An arginine on a loop stands out in this site, where the other residues belong to helices or strands. The target is a lysozyme from Lachnospiraceae, possibly a single domain of it, and the binder is a 118-residue nanobody.

Target sequence: MIDVRRAVIKLDGFAEDDAEDIRRCLMTLYSVRVGEQPLDRDFGIDNSFLDRPVNIAKNLFALEVIEKTKKYEKRAEVDKVEYEFQKTGQMIPIIYLKKRGDEA

Starting nanobody: QVQLVESGGGLVQAGGSLRLSCAASGSTSSIDAMGWYRQAPGKQRDFLAVILDGGETTYADSVKGRFTISRDNAKNTAYLQMNSLKVEDTAVYYCAAWELPNTIHEYWGQGTQVTVSS

Folding the sequences together gives this model.
Amino acid sequence: MIDVRRAVIKLDGFAEDDAEDIRRCLMTLYSVRVGEQPLDRDFGIDNSFLDRPVNIAKNLFALEVIEKTKKYEKRAEVDKVEYEFQKTGQMIPIIYLKKRGDEA
Amino acid sequence: QVQLVESGGGLVQAGGSLRLSCAASGSTSSIDAMGWYRQAPGKQRDFLAVILDGGETTYADSVKGRFTISRDNAKNTAYLQMNSLKVEDTAVYYCAAWELPNTIHEYWGQGTQVTVSS
């Protein structure tokens, strides 16, 4: 099972002040479950699919992170998501982000 | 290197149906997911639906029950069936595709206009 609350955020290519602010924003975004913010029910991560088979859950989680990062942290772009297995059978996602590039 | 081409947009009356298609070409064997977004004038691009290469789907709450995503793996094509259309569904609809999750590549189509008239 993916442990979204313990997600690790890795930022690359940001100025230190921006990185600190972006990390704080992303930590909040990824730790909140969708529907828990009464003023914005879309804020946070939908974790309803995390009980699915591992490869399905990994891909659905990556897509959810891509989508929510685009919506709520426009300075960052998700580069990859890796998963670290724990003794408990849980997986900790490691989310790599870079500066959002210019539009093509 | 993946190119996406949307088709099927147009003018439709409220309550009607429309089916969008998104054909992928190029290095399509690496595509793990395809999806649909839309952008109305003056709004941010909104997620609608995604389908994984194994068939698993996820929908935005705003379109559940009205929109259905599907794919034909032999044609490398994703579809968005849109039923019970409302004026509020008027937007440019974009197809997207992803290589996931270890090295994310993201591809976008040019968009197709859907206009729902009352």

Every structure and binding outcome here was computed, not measured. Numbering runs sequentially along each chain, without an antibody scheme.

That arginine, target R52, began in a salt bridge with binder E56. Binder V50, L52, W98 and L100 covered a helical face made of target I56, N59, L60 and L63, while framework Y37 and F47 met target E67. In CDR3, P101 and I104 made backbone hydrogen bonds to target strand residues V81 and D79, and E106 paired with target K70. Each mutant was built on, and compared with, the best design so far: the baseline.

## Mutant 1: position 56

E56->Y in CDR2 was predicted to boost binding. The glutamate had formed a salt bridge with target R52 and lain against R52 and I56. Tyrosine traded the salt bridge for a hydrogen bond, kept the packing and also reached target L60. Its ring probably covered this hydrophobic patch better while still giving the arginine a polar partner. This became the baseline.

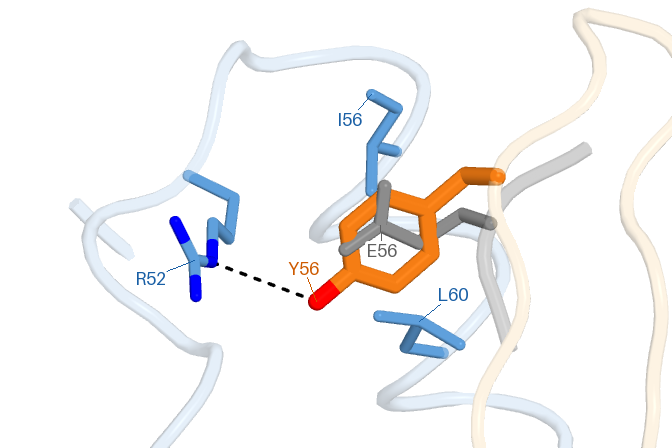
E56->Y beside target R52, I56 and L60, with the old side chain gray, the new one orange and target residues blue. In every panel, a dashed line is a polar contact in that particular model; the text goes by what most predictions agree on, which may be fewer bonds.

## Mutant 2: positions 56 and 104

Y56->D with I104->E ranked far lower. No reliable pose emerged, so the new contacts were unknown. The pair removed the ring on target I56 and L60, and put an acid where isoleucine had nestled against target I66, D79 and K80. Either could have hurt, and both were dropped.

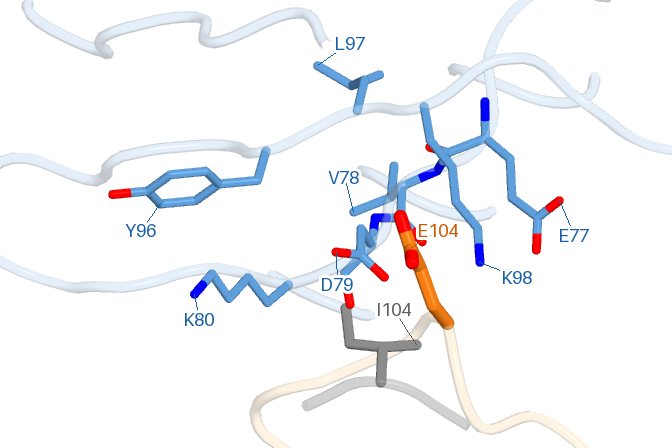
I104->E overlaid on the earlier pose, near target V78, D79 and K80.

## Mutant 3: positions 104 and 106

Pairing I104->N with E106->D in CDR3 gave a large predicted loss, and the complex could not be modelled with confidence. Asparagine offered less hydrophobic surface for target I66, and the shorter aspartate may have struggled to reach target K70. The baseline stayed.

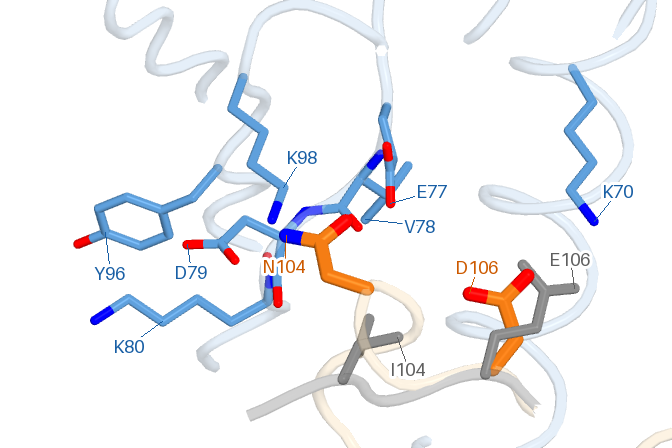
I104->N and E106->D placed on the earlier pose, near target K70, D79 and K80.

## Mutant 4: positions 101 and 103

P101->E plus T103->N was computed to be favorable. Proline's backbone hydrogen bond to target V81 and its packing on Y83 disappeared, and the glutamate only grazed target N59. Asparagine hydrogen-bonded to target D79, which threonine had merely brushed, and binder I104 now reached target V78. CDR3 may have settled differently against the strand, though neither mutation could be credited alone. Both were carried forward.

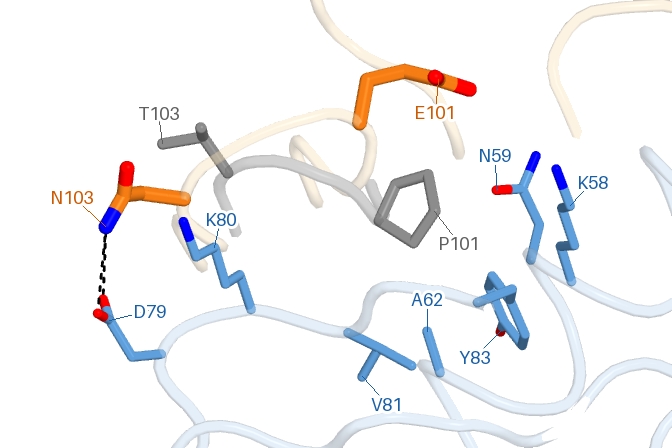
P101->E and T103->N with target N59, D79, V81 and Y83.

## Mutant 5: position 104

The I104->M mutant was predicted to bind more weakly. Methionine kept the backbone hydrogen bond to target D79 and the packing on I66, D79 and K80, exchanging V78 for A62 and V81. Binder Y37 picked up contact with target E67, including a hydrogen bond, but binder E106 also came close to that like charge. The repulsion, or a poorer fit of the flexible chain, may have outweighed the additions. Isoleucine stayed.

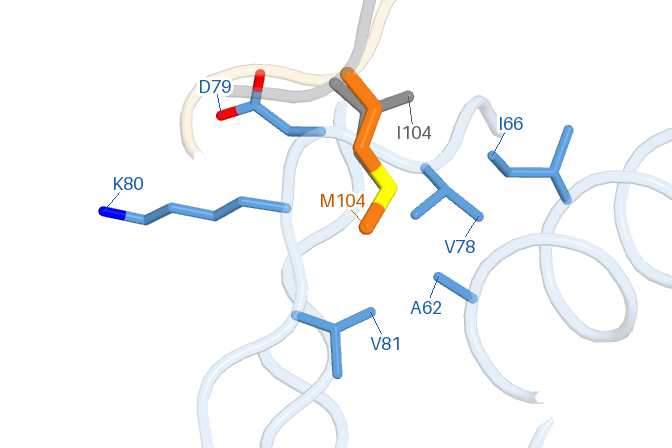
I104->M among target A62, I66, V78 and V81.

## Mutant 6: position 104

I104->D was predicted to diminish binding sharply, and left no trustworthy pose. Isoleucine had sat against target I66 and V78. An aspartate there would likely shed water without compensation, right beside the negative target D79. It was discarded.

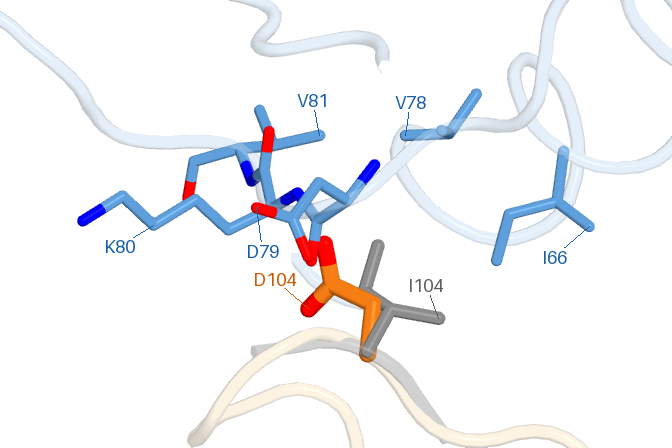
I104->D superimposed on the earlier pose, with target I66, V78 and D79.

## Mutant 7: position 104

On its own, I104->N ranked far lower. Asparagine preserved the backbone hydrogen bond to target D79 and still touched I66, but lost V78 and K80. A new hydrogen bond from binder Q44 to target K71 did not rescue it. Backbone pairing was apparently insufficient without a fitting hydrophobic side chain, and the baseline held.

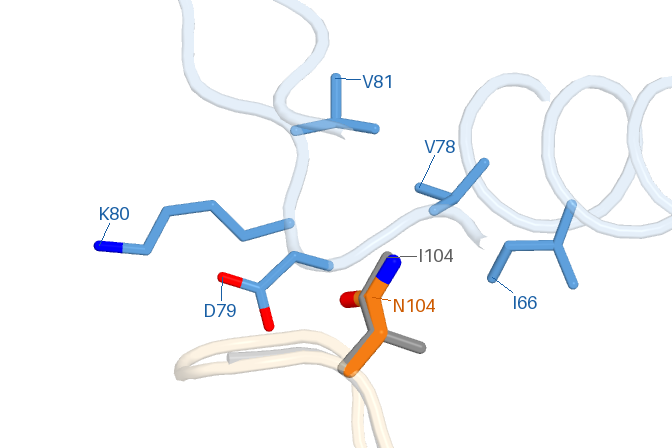
I104->N beside target I66, V78, D79 and K80.

## Mutant 8: positions 52 and 56

A predicted loss followed L52->P with Y56->F. Leucine had spanned target I56, N59 and L60, whereas proline met only L60. Phenylalanine, lacking the hydroxyl, gave up the hydrogen bond to target R52 and touched P53 instead of L60. Both changes plausibly loosened CDR2's hold, and neither was kept.

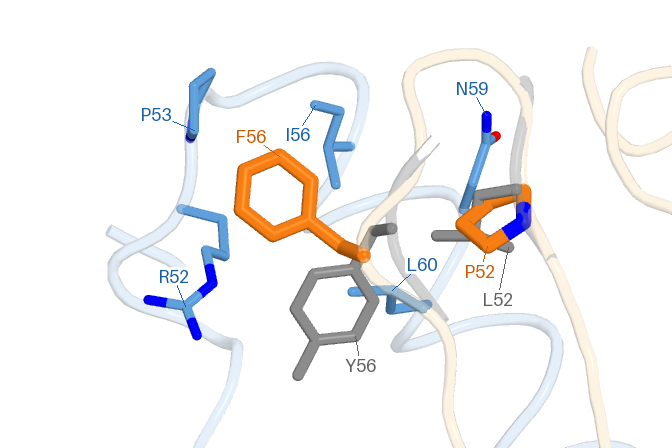
L52->P and Y56->F near target R52, I56 and L60, with the old binder laid onto the new pose.

## Mutant 9: positions 100 and 104

L100->I with I104->Q was computed to be strongly unfavorable, with no dependable pose. Binder L100 had rested on target N59, A62 and L63, and isoleucine would have changed its shape only modestly. The polar glutamine was the likelier culprit, given the earlier results at binder position 104, but it was not isolated. Both were rejected.

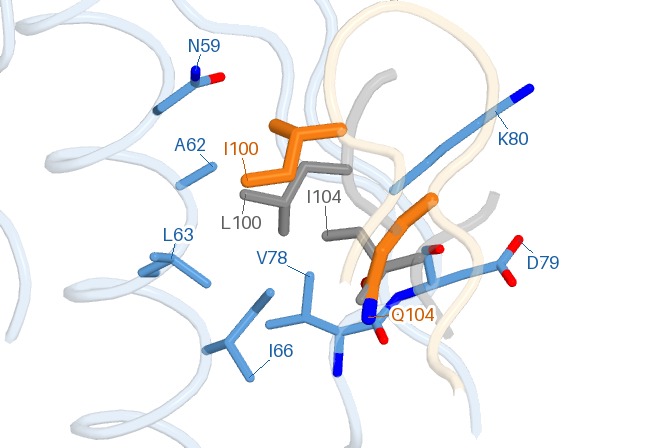
L100->I and I104->Q with target N59, L63, I66 and V78.

## Mutant 10: positions 98 and 106

The W98->Y, E106->D mutant was predicted to bind much more weakly. Its placement on the target was uncertain. A smaller ring may have covered target L63 less well, and a shorter acid may have strained the salt bridge to target K70. The baseline was unchanged.

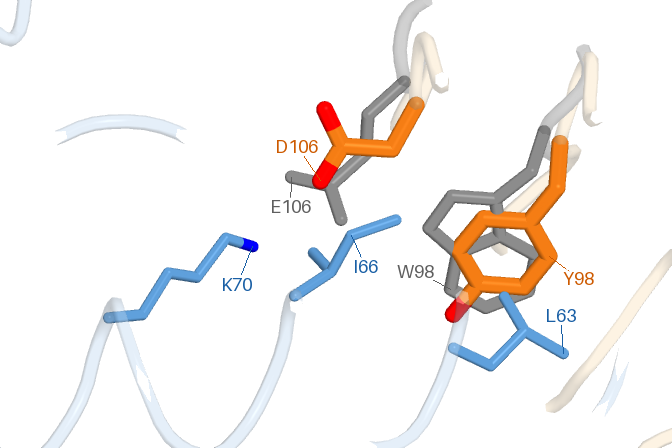
W98->Y and E106->D mapped onto the earlier pose, with target L63, I66 and K70.

## Mutant 11: positions 33 and 103

A33->I with N103->L produced a predicted gain. In CDR1, alanine had hardly reached target L63, while isoleucine packed on both N59 and L63, and binder L100 lost its L63 contact. Leucine replaced asparagine's hydrogen bond to target D79 with packing on D79 and K80, whose side chains have nonpolar stems. Extra buried surface at either position could explain the result. This became the baseline.

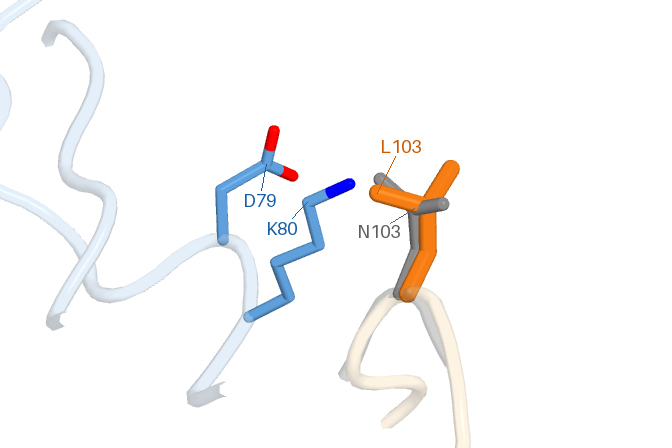
N103->L alongside target D79 and K80.

## Mutant 12: positions 100 and 104

L100->R with I104->V ranked much lower, and no convincing pose was found. Arginine brought a long, charged chain to the spot where leucine had met target N59 and A62. Valine, one carbon short of isoleucine, may have underfilled the space by target I66 and V78. Neither was retained.

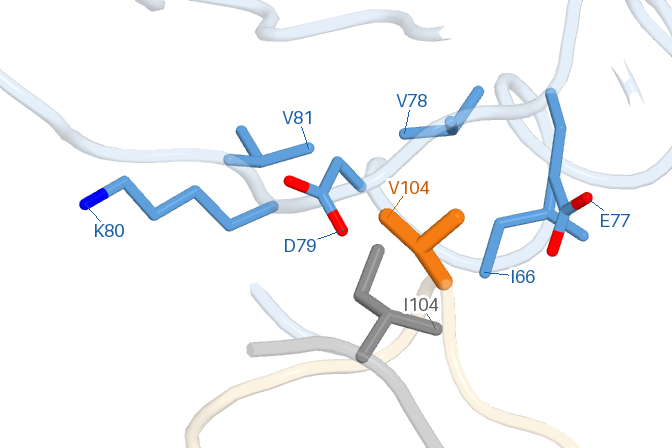
I104->V overlaid on the earlier pose, among target I66, V78 and V81.

## Mutant 13: positions 56 and 102

Y56->P plus N102->V was predicted to diminish binding. Proline touched only target I56, forfeiting tyrosine's hold on R52 and L60. Valine, like the asparagine before it, only skimmed the target strand, so the missing tyrosine seemed the likelier cause. The baseline stood.

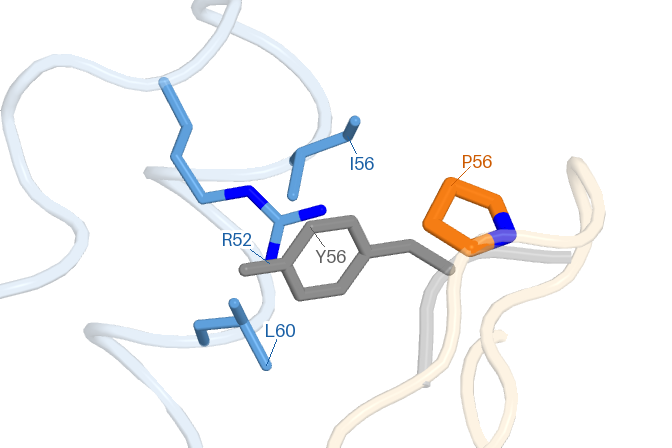
Y56->P next to target R52, I56 and L60.

## Mutant 14: positions 58 and 102

T58->I with N102->G left predicted binding essentially unchanged. Isoleucine packed on target L60, which threonine had only grazed, and glycine remained as marginal to target D79 and K80 as asparagine had been. The added packing either mattered little or was offset by a floppier loop. The pair was not adopted.

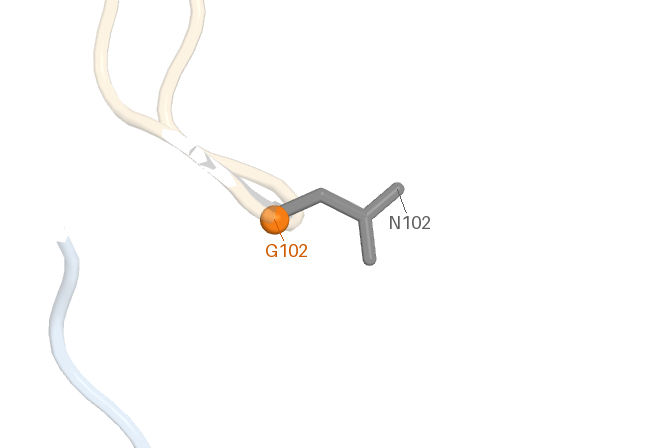
N102->G, with no target residue close enough to be drawn.

## Mutant 15: positions 33 and 100

The I33->L, L100->V mutant ranked about level with the baseline. Leucine met target N59 and L63 as isoleucine had, and valine preserved the contacts with target N59 and A62. These positions seemed to tolerate some reshaping of an aliphatic side chain. The baseline remained.

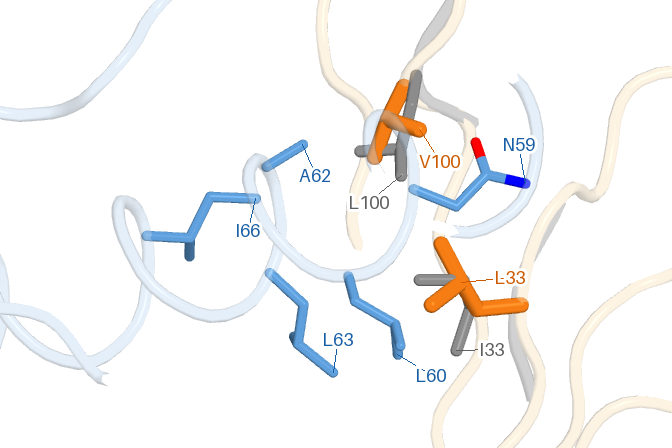
I33->L and L100->V against target N59, A62 and L63.

## Mutant 16: positions 32 and 52

D32->I with L52->Y was computed to be highly unfavorable, and the binding mode was unresolved. Aspartate had only brushed target N59, but leucine had fitted against target I56, N59 and L60. Tyrosine may have been too bulky there, or the CDR1 change may have disturbed its loop. Both were dropped.

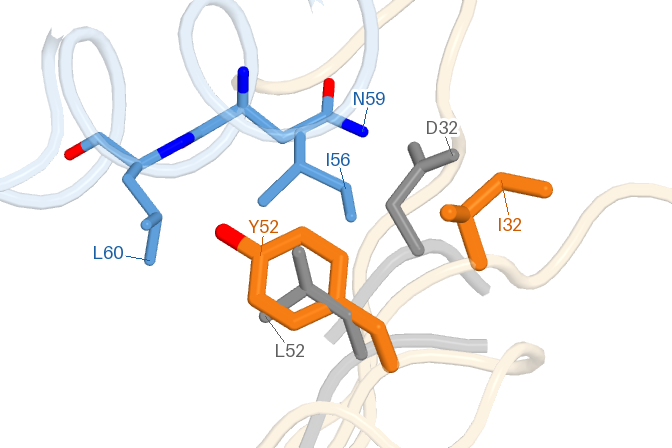
D32->I and L52->Y near target I56, N59 and L60.

## Mutant 17: positions 100 and 102

L100->K with N102->I brought a steep predicted loss, without a credible pose. Binder position 102 had been peripheral, so suspicion fell mainly on burying lysine's charge against target N59 and A62. That echoed the arginine mutant, although neither charge was tested alone. The baseline was kept.

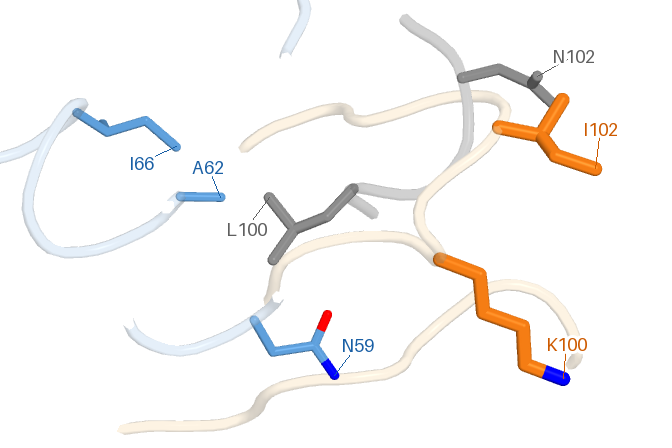
L100->K and N102->I set on the earlier pose, near target N59, A62 and I66.

## What this target wants

Mutant 11 was the best design overall, differing from the start by A33->I, E56->Y, P101->E and T103->L. It ranked far higher than the starting nanobody, and its interface was predicted with confidence.

Final sequence: QVQLVESGGGLVQAGGSLRLSCAASGSTSSIDIMGWYRQAPGKQRDFLAVILDGGYTTYADSVKGRFTISRDNAKNTAYLQMNSLKVEDTAVYYCAAWELENLIHEYWGQGTQVTVSS

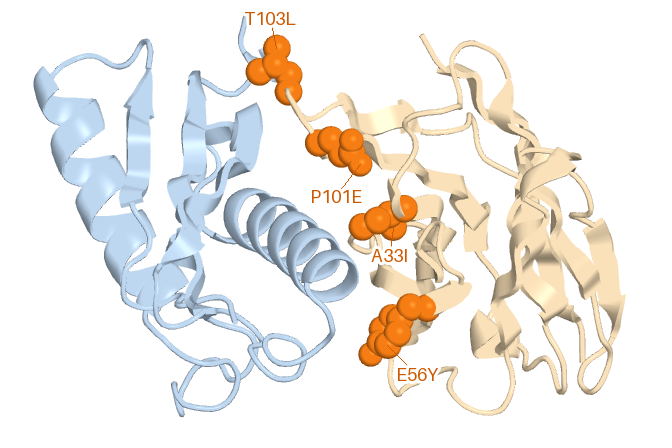
The final complex, target pale blue and binder pale orange, with side chains that differ from the start as orange spheres.

The predictions favored hydrophobic coverage of the target helix and strand, with polar partners around it. The clearest preference was isoleucine at binder position 104, packed on target I66 and V78 with its backbone bonded to D79. At binder position 56, tyrosine served both target R52 and the I56/L60 patch.

Across target N59, A62 and L63, the favored designs had aliphatic residues at binder positions 33, 52 and 100, plus W98. Binder L103 lay along target D79 and K80, while Y37 met target E67 and E106 paired with target K70. Support for these choices came from paired mutations or contacts alone.

The predictions argued most directly against aspartate, asparagine or even methionine at binder position 104. More tentatively, they disfavored a positive charge at 100, proline or a bulky ring at 52, giving up Y56, and shortening E106.